# Shaping a nanobody against a DUF1033 family protein

The surface we are covering belongs to a DUF1033 family protein from Jeotgalibacillus. It offers an exposed strand rich in lysine and arginine, and beside it a patch of tryptophan and leucine bordered by acidic residues. Our binder, a 126-residue nanobody, lays its CDR3 loop along the strand while CDR1 and CDR2 meet the patch.

The target: MWRIVQLKSDAEPWWFLDGWESDIVKEWTFETKKDSFTFYKELMEEQLLKYEKVRVKRGTQSAFWNADEFFFCDDCDEDLQVYHGFILFQQQMPFTKNHMTDDEKRFFDSIFTQQKEA

The starting nanobody: EVQLVESGGGLVQPGGSLRLSCAASGRTYRIRIMAWYRQAPGKGRELVAGISRSGRTIYADSVKGRFTISRDNAKNTLYLQMNSLRPEDTAVYYCAARVVSDYDFVITEDDDFDYWGQGTLVTVSS

Structure prediction before any mutation:
Amino acid sequence: MWRIVQLKSDAEPWWFLDGWESDIVKEWTFETKKDSFTFYKELMEEQLLKYEKVRVKRGTQSAFWNADEFFFCDDCDEDLQVYHGFILFQQQMPFTKNHMTDDEKRFFDSIFTQQKEA
Amino acid sequence: EVQLVESGGGLVQPGGSLRLSCAASGRTYRIRIMAWYRQAPGKGRELVAGISRSGRTIYADSVKGRFTISRDNAKNTLYLQMNSLRPEDTAVYYCAARVVSDYDFVITEDDDFDYWGQGTLVTVSS
């Protein structure tokens, strides 16, 4: 079972802060690794068209944002940056670079390298 | 630039308490996640606790129930209340901060944090 989740939060997805699961706004499931990788690539390409800023950790944990998108935090009485985060799971574990072959590392790195040249 | 200065370390007996502080200065409005790490002699640096600007937290299993992370965004200060201290808590404790990136596109394989303090020593022994 392969799964991609999309989160909307005041923190990047790779922190896994307490309660992070409630930030999930959408998810996709796949029977195969290949289908999940293809979908992840297409999903990231779509986000790169919508958002001006991106940061990627561990190959597959991505955060997208626009500098002018905020939500108000009542408890802290300030506007906080909205992050649109994405995590790829193999079963219940994040699938990251330490689980990848060299070819897989190249696949995921290539998703973002060609997009920054704009 | 952001600078982080830790304080509050010292020598304490097992079962005792300490409160660490980390004062942030510079462009502190960019700070989002702050954390405490520690490094014992001969070991790697490990996460102790982290906190977001909205107050959401994460703790290492070894400190849950004994340590409390908190922050005062108005004073740009991070705290770690350490209770029920044990000899294995002996380490240099480091403050770390993650800021909003100025770059449009960043792939990083490095640390999750952009700025680090110099560390403050905590020794737990009789």

Every structure and outcome here comes from computation, with nothing measured. Numbering is sequential along each chain and follows no antibody scheme. Each step makes replacements in the template, meaning the best nanobody so far.

## 1. Position 112

We begin in CDR3 with D to L at position 112. The aspartate rests against target W15 and forms salt bridges with target K57 and R58.

Predicted affinity falls sharply, and we keep the starting template. The variant cannot be placed reliably on the target, but a purely hydrocarbon side chain plausibly suits this charged rim poorly.

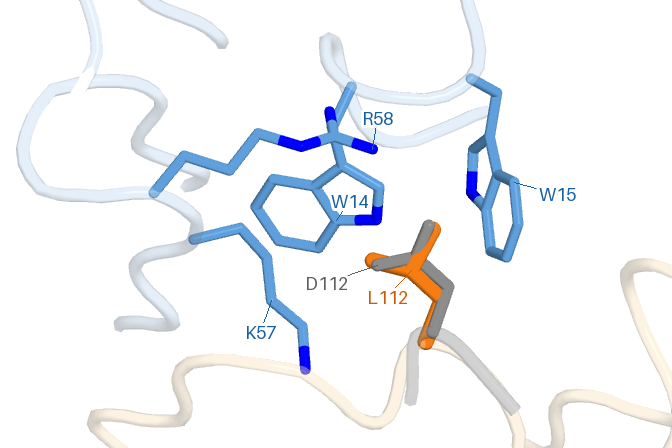
D to L at position 112, with the old side chain gray, the new one orange, and target W14, W15, K57 and R58 blue. The close-ups each come from a single predicted structure, whose polar contacts are dashed; the text follows the consensus of the predictions, so the two can differ.

## 2. Position 56

In CDR2, take R to F at position 56. On the target, the arginine pairs with D10 and D23, touches L17, and hydrogen-bonds to S9 and the backbone of D18 and G19.

This replacement is expected to hurt, so we leave it behind. Phenylalanine retains only the L17 contact, while binder F105 gains target Q115. The likely cost is a polar network lost with nothing comparable in return.

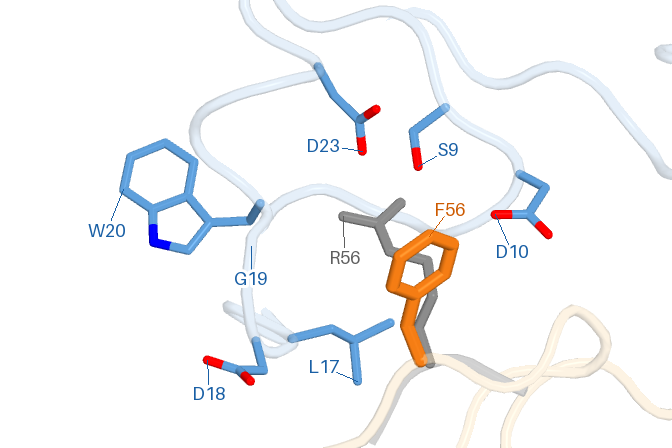
R to F at position 56, among target S9, D10, L17 and D23.

## 3. Position 52

Nearby comes S to R at position 52, where serine just grazes target D10 and L17.

The change is predicted to destabilize the complex severely, and the template stands. We have no trustworthy bound structure to inspect. Arginine may simply be too bulky here, despite the acidic neighbor.

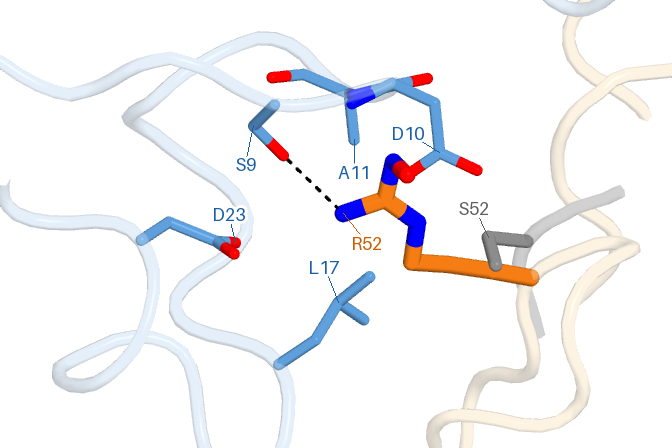
S to R at position 52, near target D10, A11 and L17.

## 4. Positions 54, 101 and 108

Now we combine S to Y at position 54, S to D at position 101 and T to Y at position 108. The old residues respectively hydrogen-bond to target D10, touch target W65 and pair backbones with target V56.

Predicted affinity falls, and none is kept. Binder Y54 meets target C73, D101 adds a salt bridge to target R55, and binder R32 reaches target E12 and Y83. But the hydrogen bonds from positions 54 and 108 disappear, which may outweigh those gains.

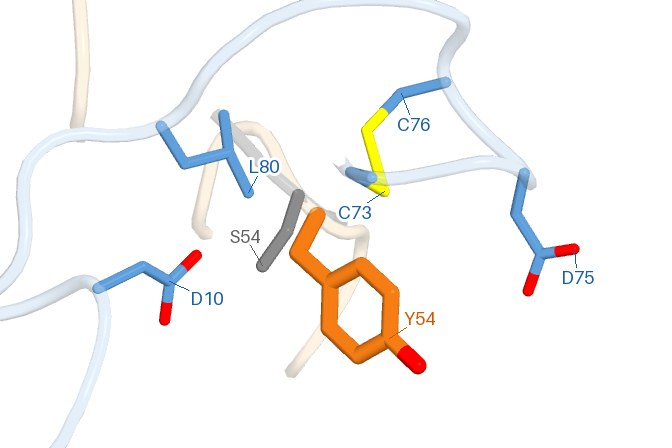
S to Y at position 54, beside target D10, C73 and L80.

## 5. Position 108

Next is T to D at position 108, alone. The threonine holds target V56 through its backbone.

Predicted affinity rises, and this becomes the template. Aspartate preserves the backbone bond and pairs with target K97, while binder I107 settles against target V56. An acid beside this basic stretch probably outweighs both its proximity to target D109 and the loss of binder R56's salt bridge to target D10.

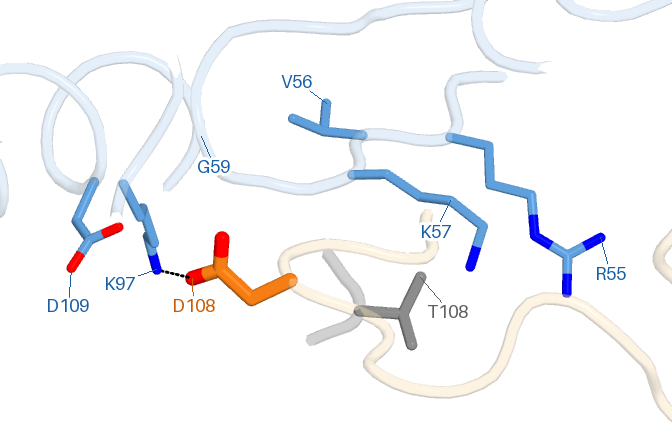
T to D at position 108, with target V56, K57, K97 and D109.

## 6. Positions 54, 56 and 100

Consider S to F at position 54, R to F at position 56 and V to F at position 100. The serine bonds to target D10, the arginine engages target L17, D18, G19 and D23, and the valine skims target Y83.

Together they are expected to hurt badly, and we drop them. No dependable binding arrangement emerges. Stripping polar groups from CDR2 is a reasonable suspect, though we cannot separate the replacements.

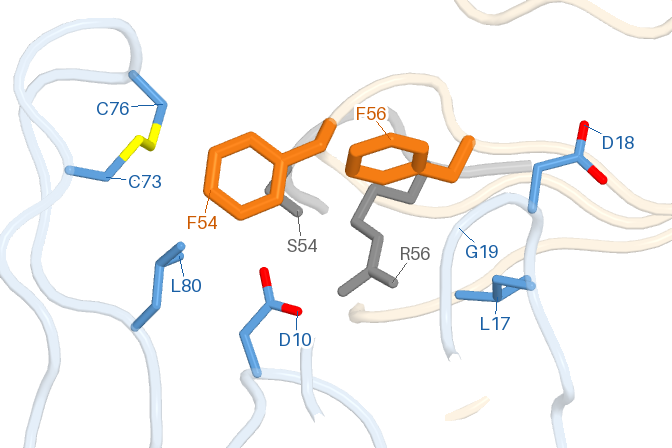
R to F at position 56 and S to F at position 54, near target D10, L17 and C73.

## 7. Positions 32, 100 and 103

Here we have R to N at position 32, V to I at position 100 and Y to E at position 103. The arginine has no steady partner, while the valine and tyrosine only brush target Y83 and K53, respectively.

The set is predicted to stabilize the complex, and we carry it forward. Binder N32 bonds to the backbone of target D10, I100 rests on target Q81, and E103 remains peripheral. Elsewhere, binder N73 bonds to target E78 and binder F105 meets target F112. Several small improvements in fit may be adding up.

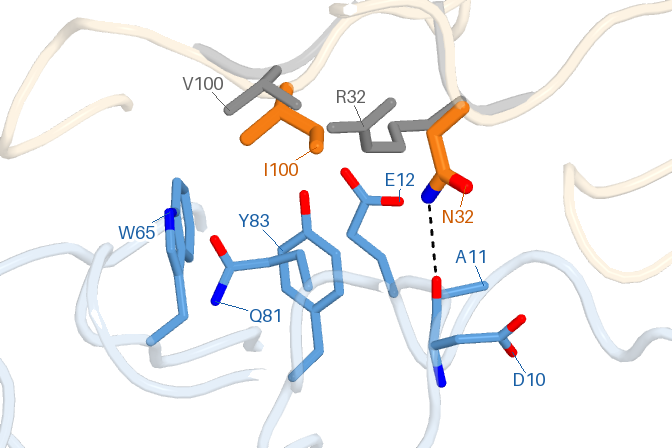
V to I at position 100 and R to N at position 32, with target D10, Q81 and Y83.

## 8. Position 33

In CDR1 we try I to V at position 33, where isoleucine leans on target W15.

Predicted affinity is essentially unchanged, and the template keeps isoleucine. Valine reaches the same ring, suggesting that the extra carbon contributes little.

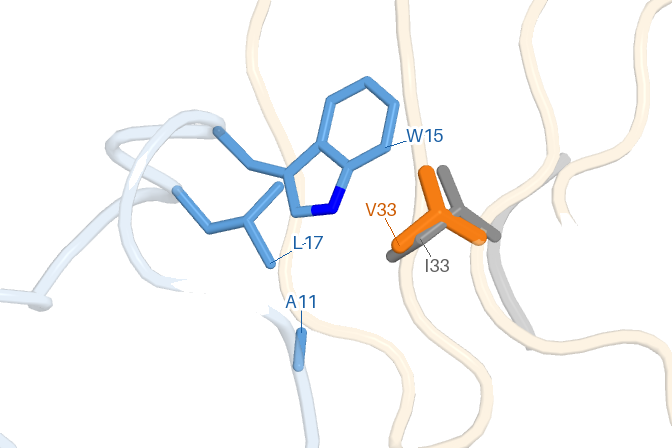
I to V at position 33, beside target A11, W15 and L17.

## 9. Position 105

What about F to V at position 105? The ring lies against target V54, F112, Q115 and K116.

The replacement is expected neither to help nor to hurt, so the template stays. Valine touches only target V54. The ring's wider contacts apparently add little net benefit.

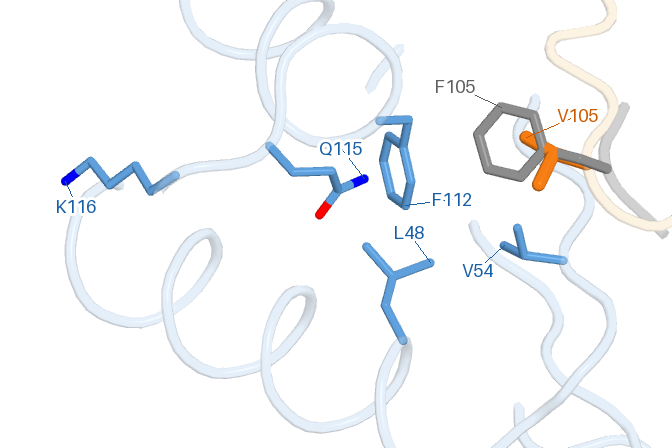
F to V at position 105, among target V54, F112, Q115 and K116.

## 10. Positions 103, 105 and 107

This step joins E to P at position 103, F to L at position 105 and I to R at position 107. The glutamate grazes target K53, the phenylalanine has the contacts we just saw, and the isoleucine touches target F112.

The combination is predicted to destabilize the complex and is set aside. Proline finds no steady partner, leucine and arginine scarcely reach the strand, and binder D102 loses its backbone bond to target K53. Proline's rigidity or arginine's charge could be unsettling the loop.

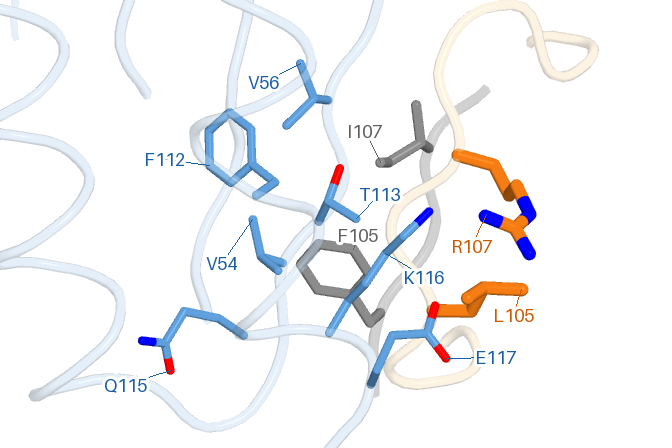
F to L at position 105 and I to R at position 107, near target V54, V56 and F112.

## 11. Positions 52, 104 and 108

Now take S to D at position 52, D to R at position 104 and D to T at position 108. The serine lightly touches target D10 and L17. In this template, binder D104 pairs with target K53, and D108 with target R55 and K57.

Predicted affinity falls, leaving the template in place. Positions 104 and 108 keep their backbone bonds but lose their salt bridges. Binder D52 presses against the like-charged target D10, and binder N32 and R56 lose bonds to the target backbone. Poorer charge matching is a likely cause, though no single replacement is isolated.

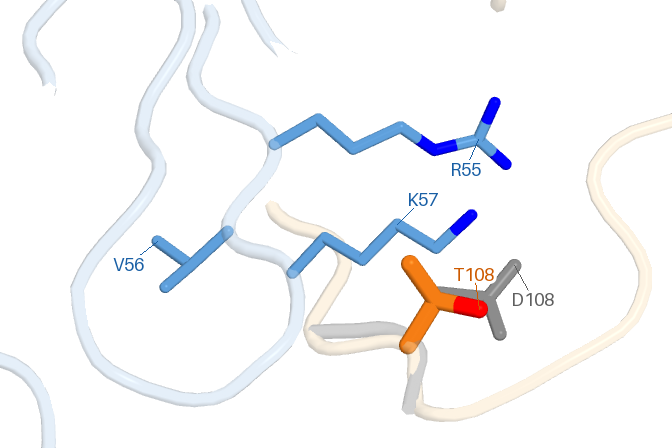
D to T at position 108, alongside target R55, V56 and K57.

## 12. Position 109

We turn to E to D at position 109. The glutamate forms a salt bridge with target K97 but also sits near target D109.

Predicted affinity holds about level, and glutamate stays. The shorter acid merely brushes target K57. Perhaps losing an attraction and a repulsion together evens out.

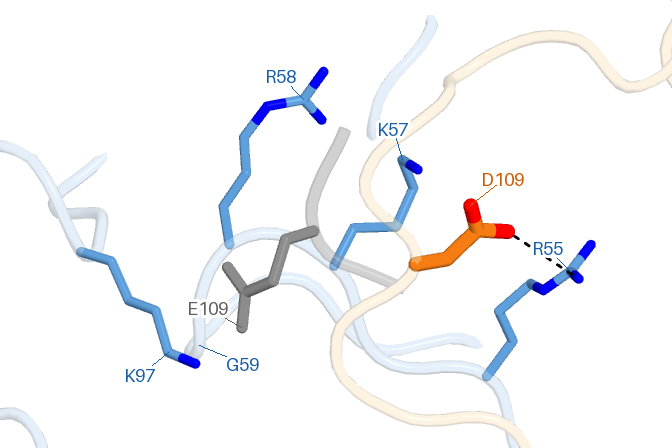
E to D at position 109, with target K57 and K97.

## 13. Positions 98, 105 and 113

Next come R to A at position 98, F to L at position 105 and F to A at position 113. The arginine pairs with target E12 and lies against target W15 and R55. Binder F105 covers target V54 and the patch around F112, and binder F113 touches target W15.

This set is expected to help and becomes the template. A98 still contacts target W15, A113 hardly does, and L105 holds target V54 and K116. Binder I58 and D112 gain target F16 and W14, respectively, though CDR2 sheds some other contacts. Removing a positive charge beside target R55 may explain the benefit, but the credit belongs to the group.

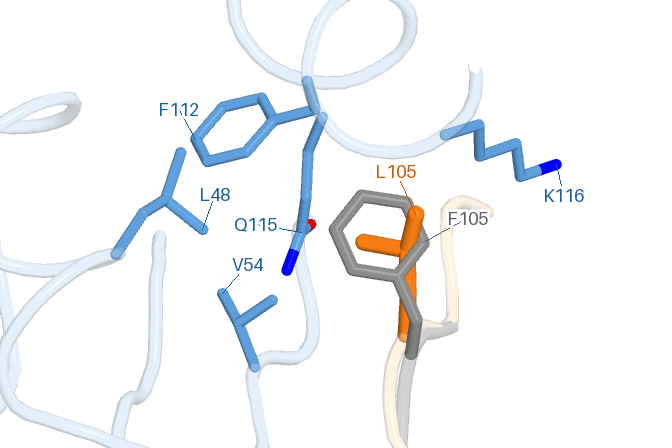
F to L at position 105, among target V54, F112 and K116.

## 14. Position 112

We revisit the rim with D to Q at position 112. The aspartate now touches target W14, W15 and K57 and pairs with target R58.

Modelled stability is about the same, and we retain aspartate. Glutamine keeps the W15 contact, while binder D110 takes over the salt bridge. Compared with leucine in step 1, this suggests that a neutral polar residue can serve when a neighbor supplies the charge, although the templates differ.

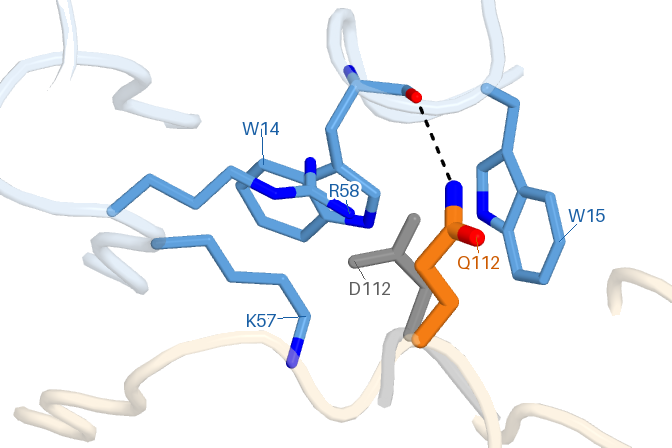
D to Q at position 112, beside target W14, W15, K57 and R58.

## 15. Position 58

Back in CDR2, we make I to A at position 58. The isoleucine covers target F16 and L17.

Predicted affinity hardly moves, and the template is unchanged. Alanine still touches target L17, and binder L105 picks up target F112. Bulk at position 58 seems dispensable.

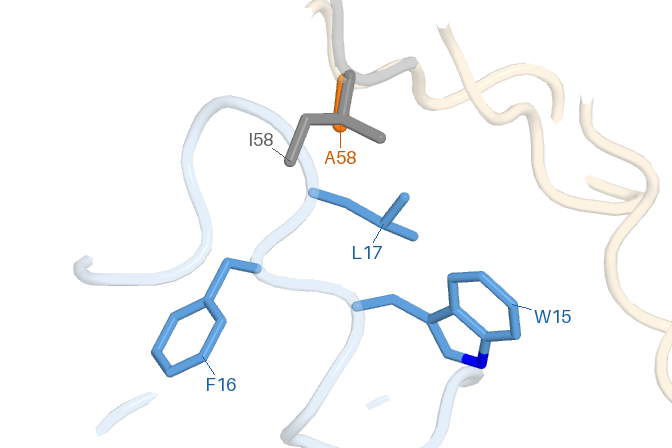
I to A at position 58, near target W15, F16 and L17.

## 16. Positions 54, 56 and 104

Consider S to R at position 54, R to H at position 56 and D to R at position 104. The serine bonds to target D10, the arginine engages target S9, D10, L17, D18 and D23, and the aspartate pairs with target K53.

The expected effect is neutral, so the template remains. H56 keeps only target L17, and R104 only its backbone bond. However, binder R54 now pairs with target D10 and lies against target F71, C73 and L80, possibly offsetting those losses.

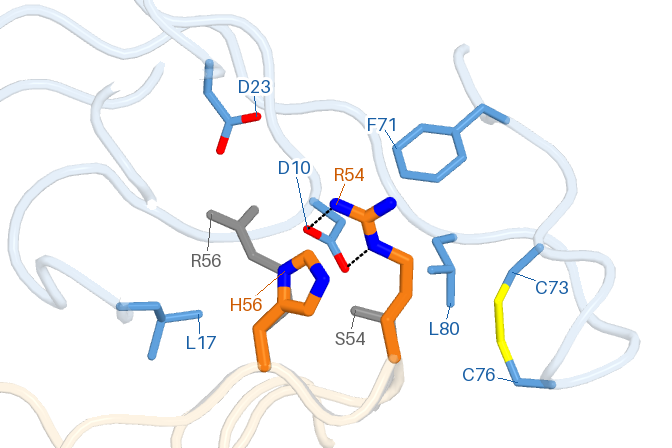
S to R at position 54 and R to H at position 56, with target D10, L17, F71 and L80.

## 17. Positions 54, 56 and 58

Here S to R at position 54 accompanies R to D at position 56 and I to V at position 58. The serine and arginine start with those same partners, and the isoleucine touches target F16 and L17.

Predicted affinity is comparable, and we keep the template. Binder R54 pairs with target D10, and V58 preserves the hydrophobic contacts. Binder D56 touches target L17 but brings negative charge near D10. Again, the new arginine may compensate for the old one.

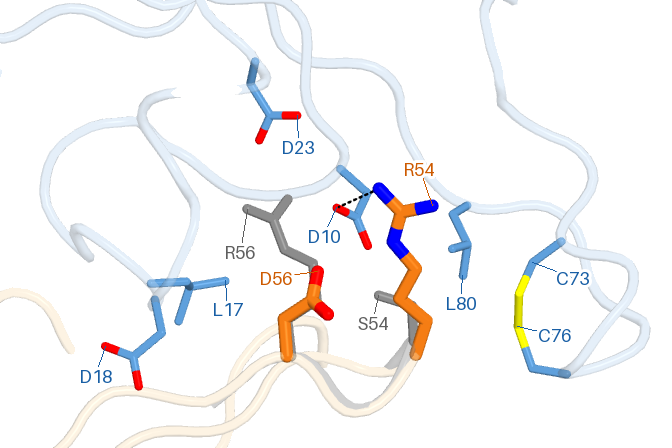
R to D at position 56 and S to R at position 54, near target D10, L17, D23 and L80.

## What this target wants

The best design overall is the template from step 13, with predicted affinity far above the start and a confidently modelled interface. It carries N32, A98, I100, E103, L105, D108 and A113.

Its sequence: EVQLVESGGGLVQPGGSLRLSCAASGRTYRINIMAWYRQAPGKGRELVAGISRSGRTIYADSVKGRFTISRDNAKNTLYLQMNSLRPEDTAVYYCAAAVISDEDLVIDEDDDADYWGQGTLVTVSS

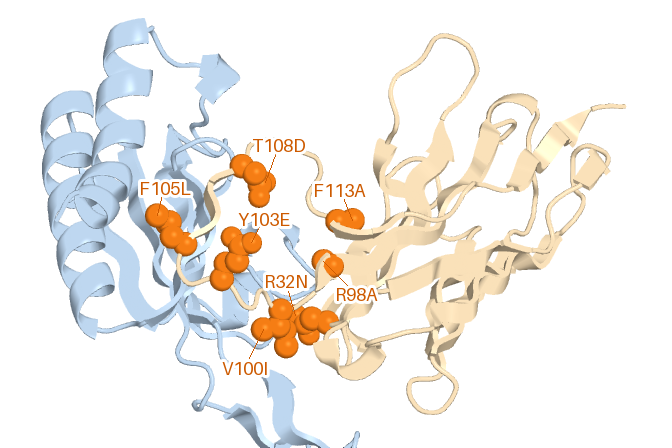
The whole final complex, with the target pale blue, the binder pale orange, and side chains that differ from the start as orange spheres.

The predictions favor an acidic CDR3 whose backbone pairs with target V54 and V56 through positions 104, 106 and 108. Aspartate at 108 has the clearest individual support, and position 112 does better with an acidic or polar side chain than with leucine. In CDR2, they favor a small residue at 52 and an arginine facing the acidic patch around target D10, at 56 or possibly at 54.

Modest hydrophobic side chains appear sufficient at binder positions 33, 58 and 105, against target W15, L17 and V54. Binder N32, I100, E103, A98 and A113 are supported only as members of groups. The predictions discourage arginine at 52, aromatic replacements that strip CDR2 of polar contacts, and combinations that loosen CDR3's hold on the basic strand.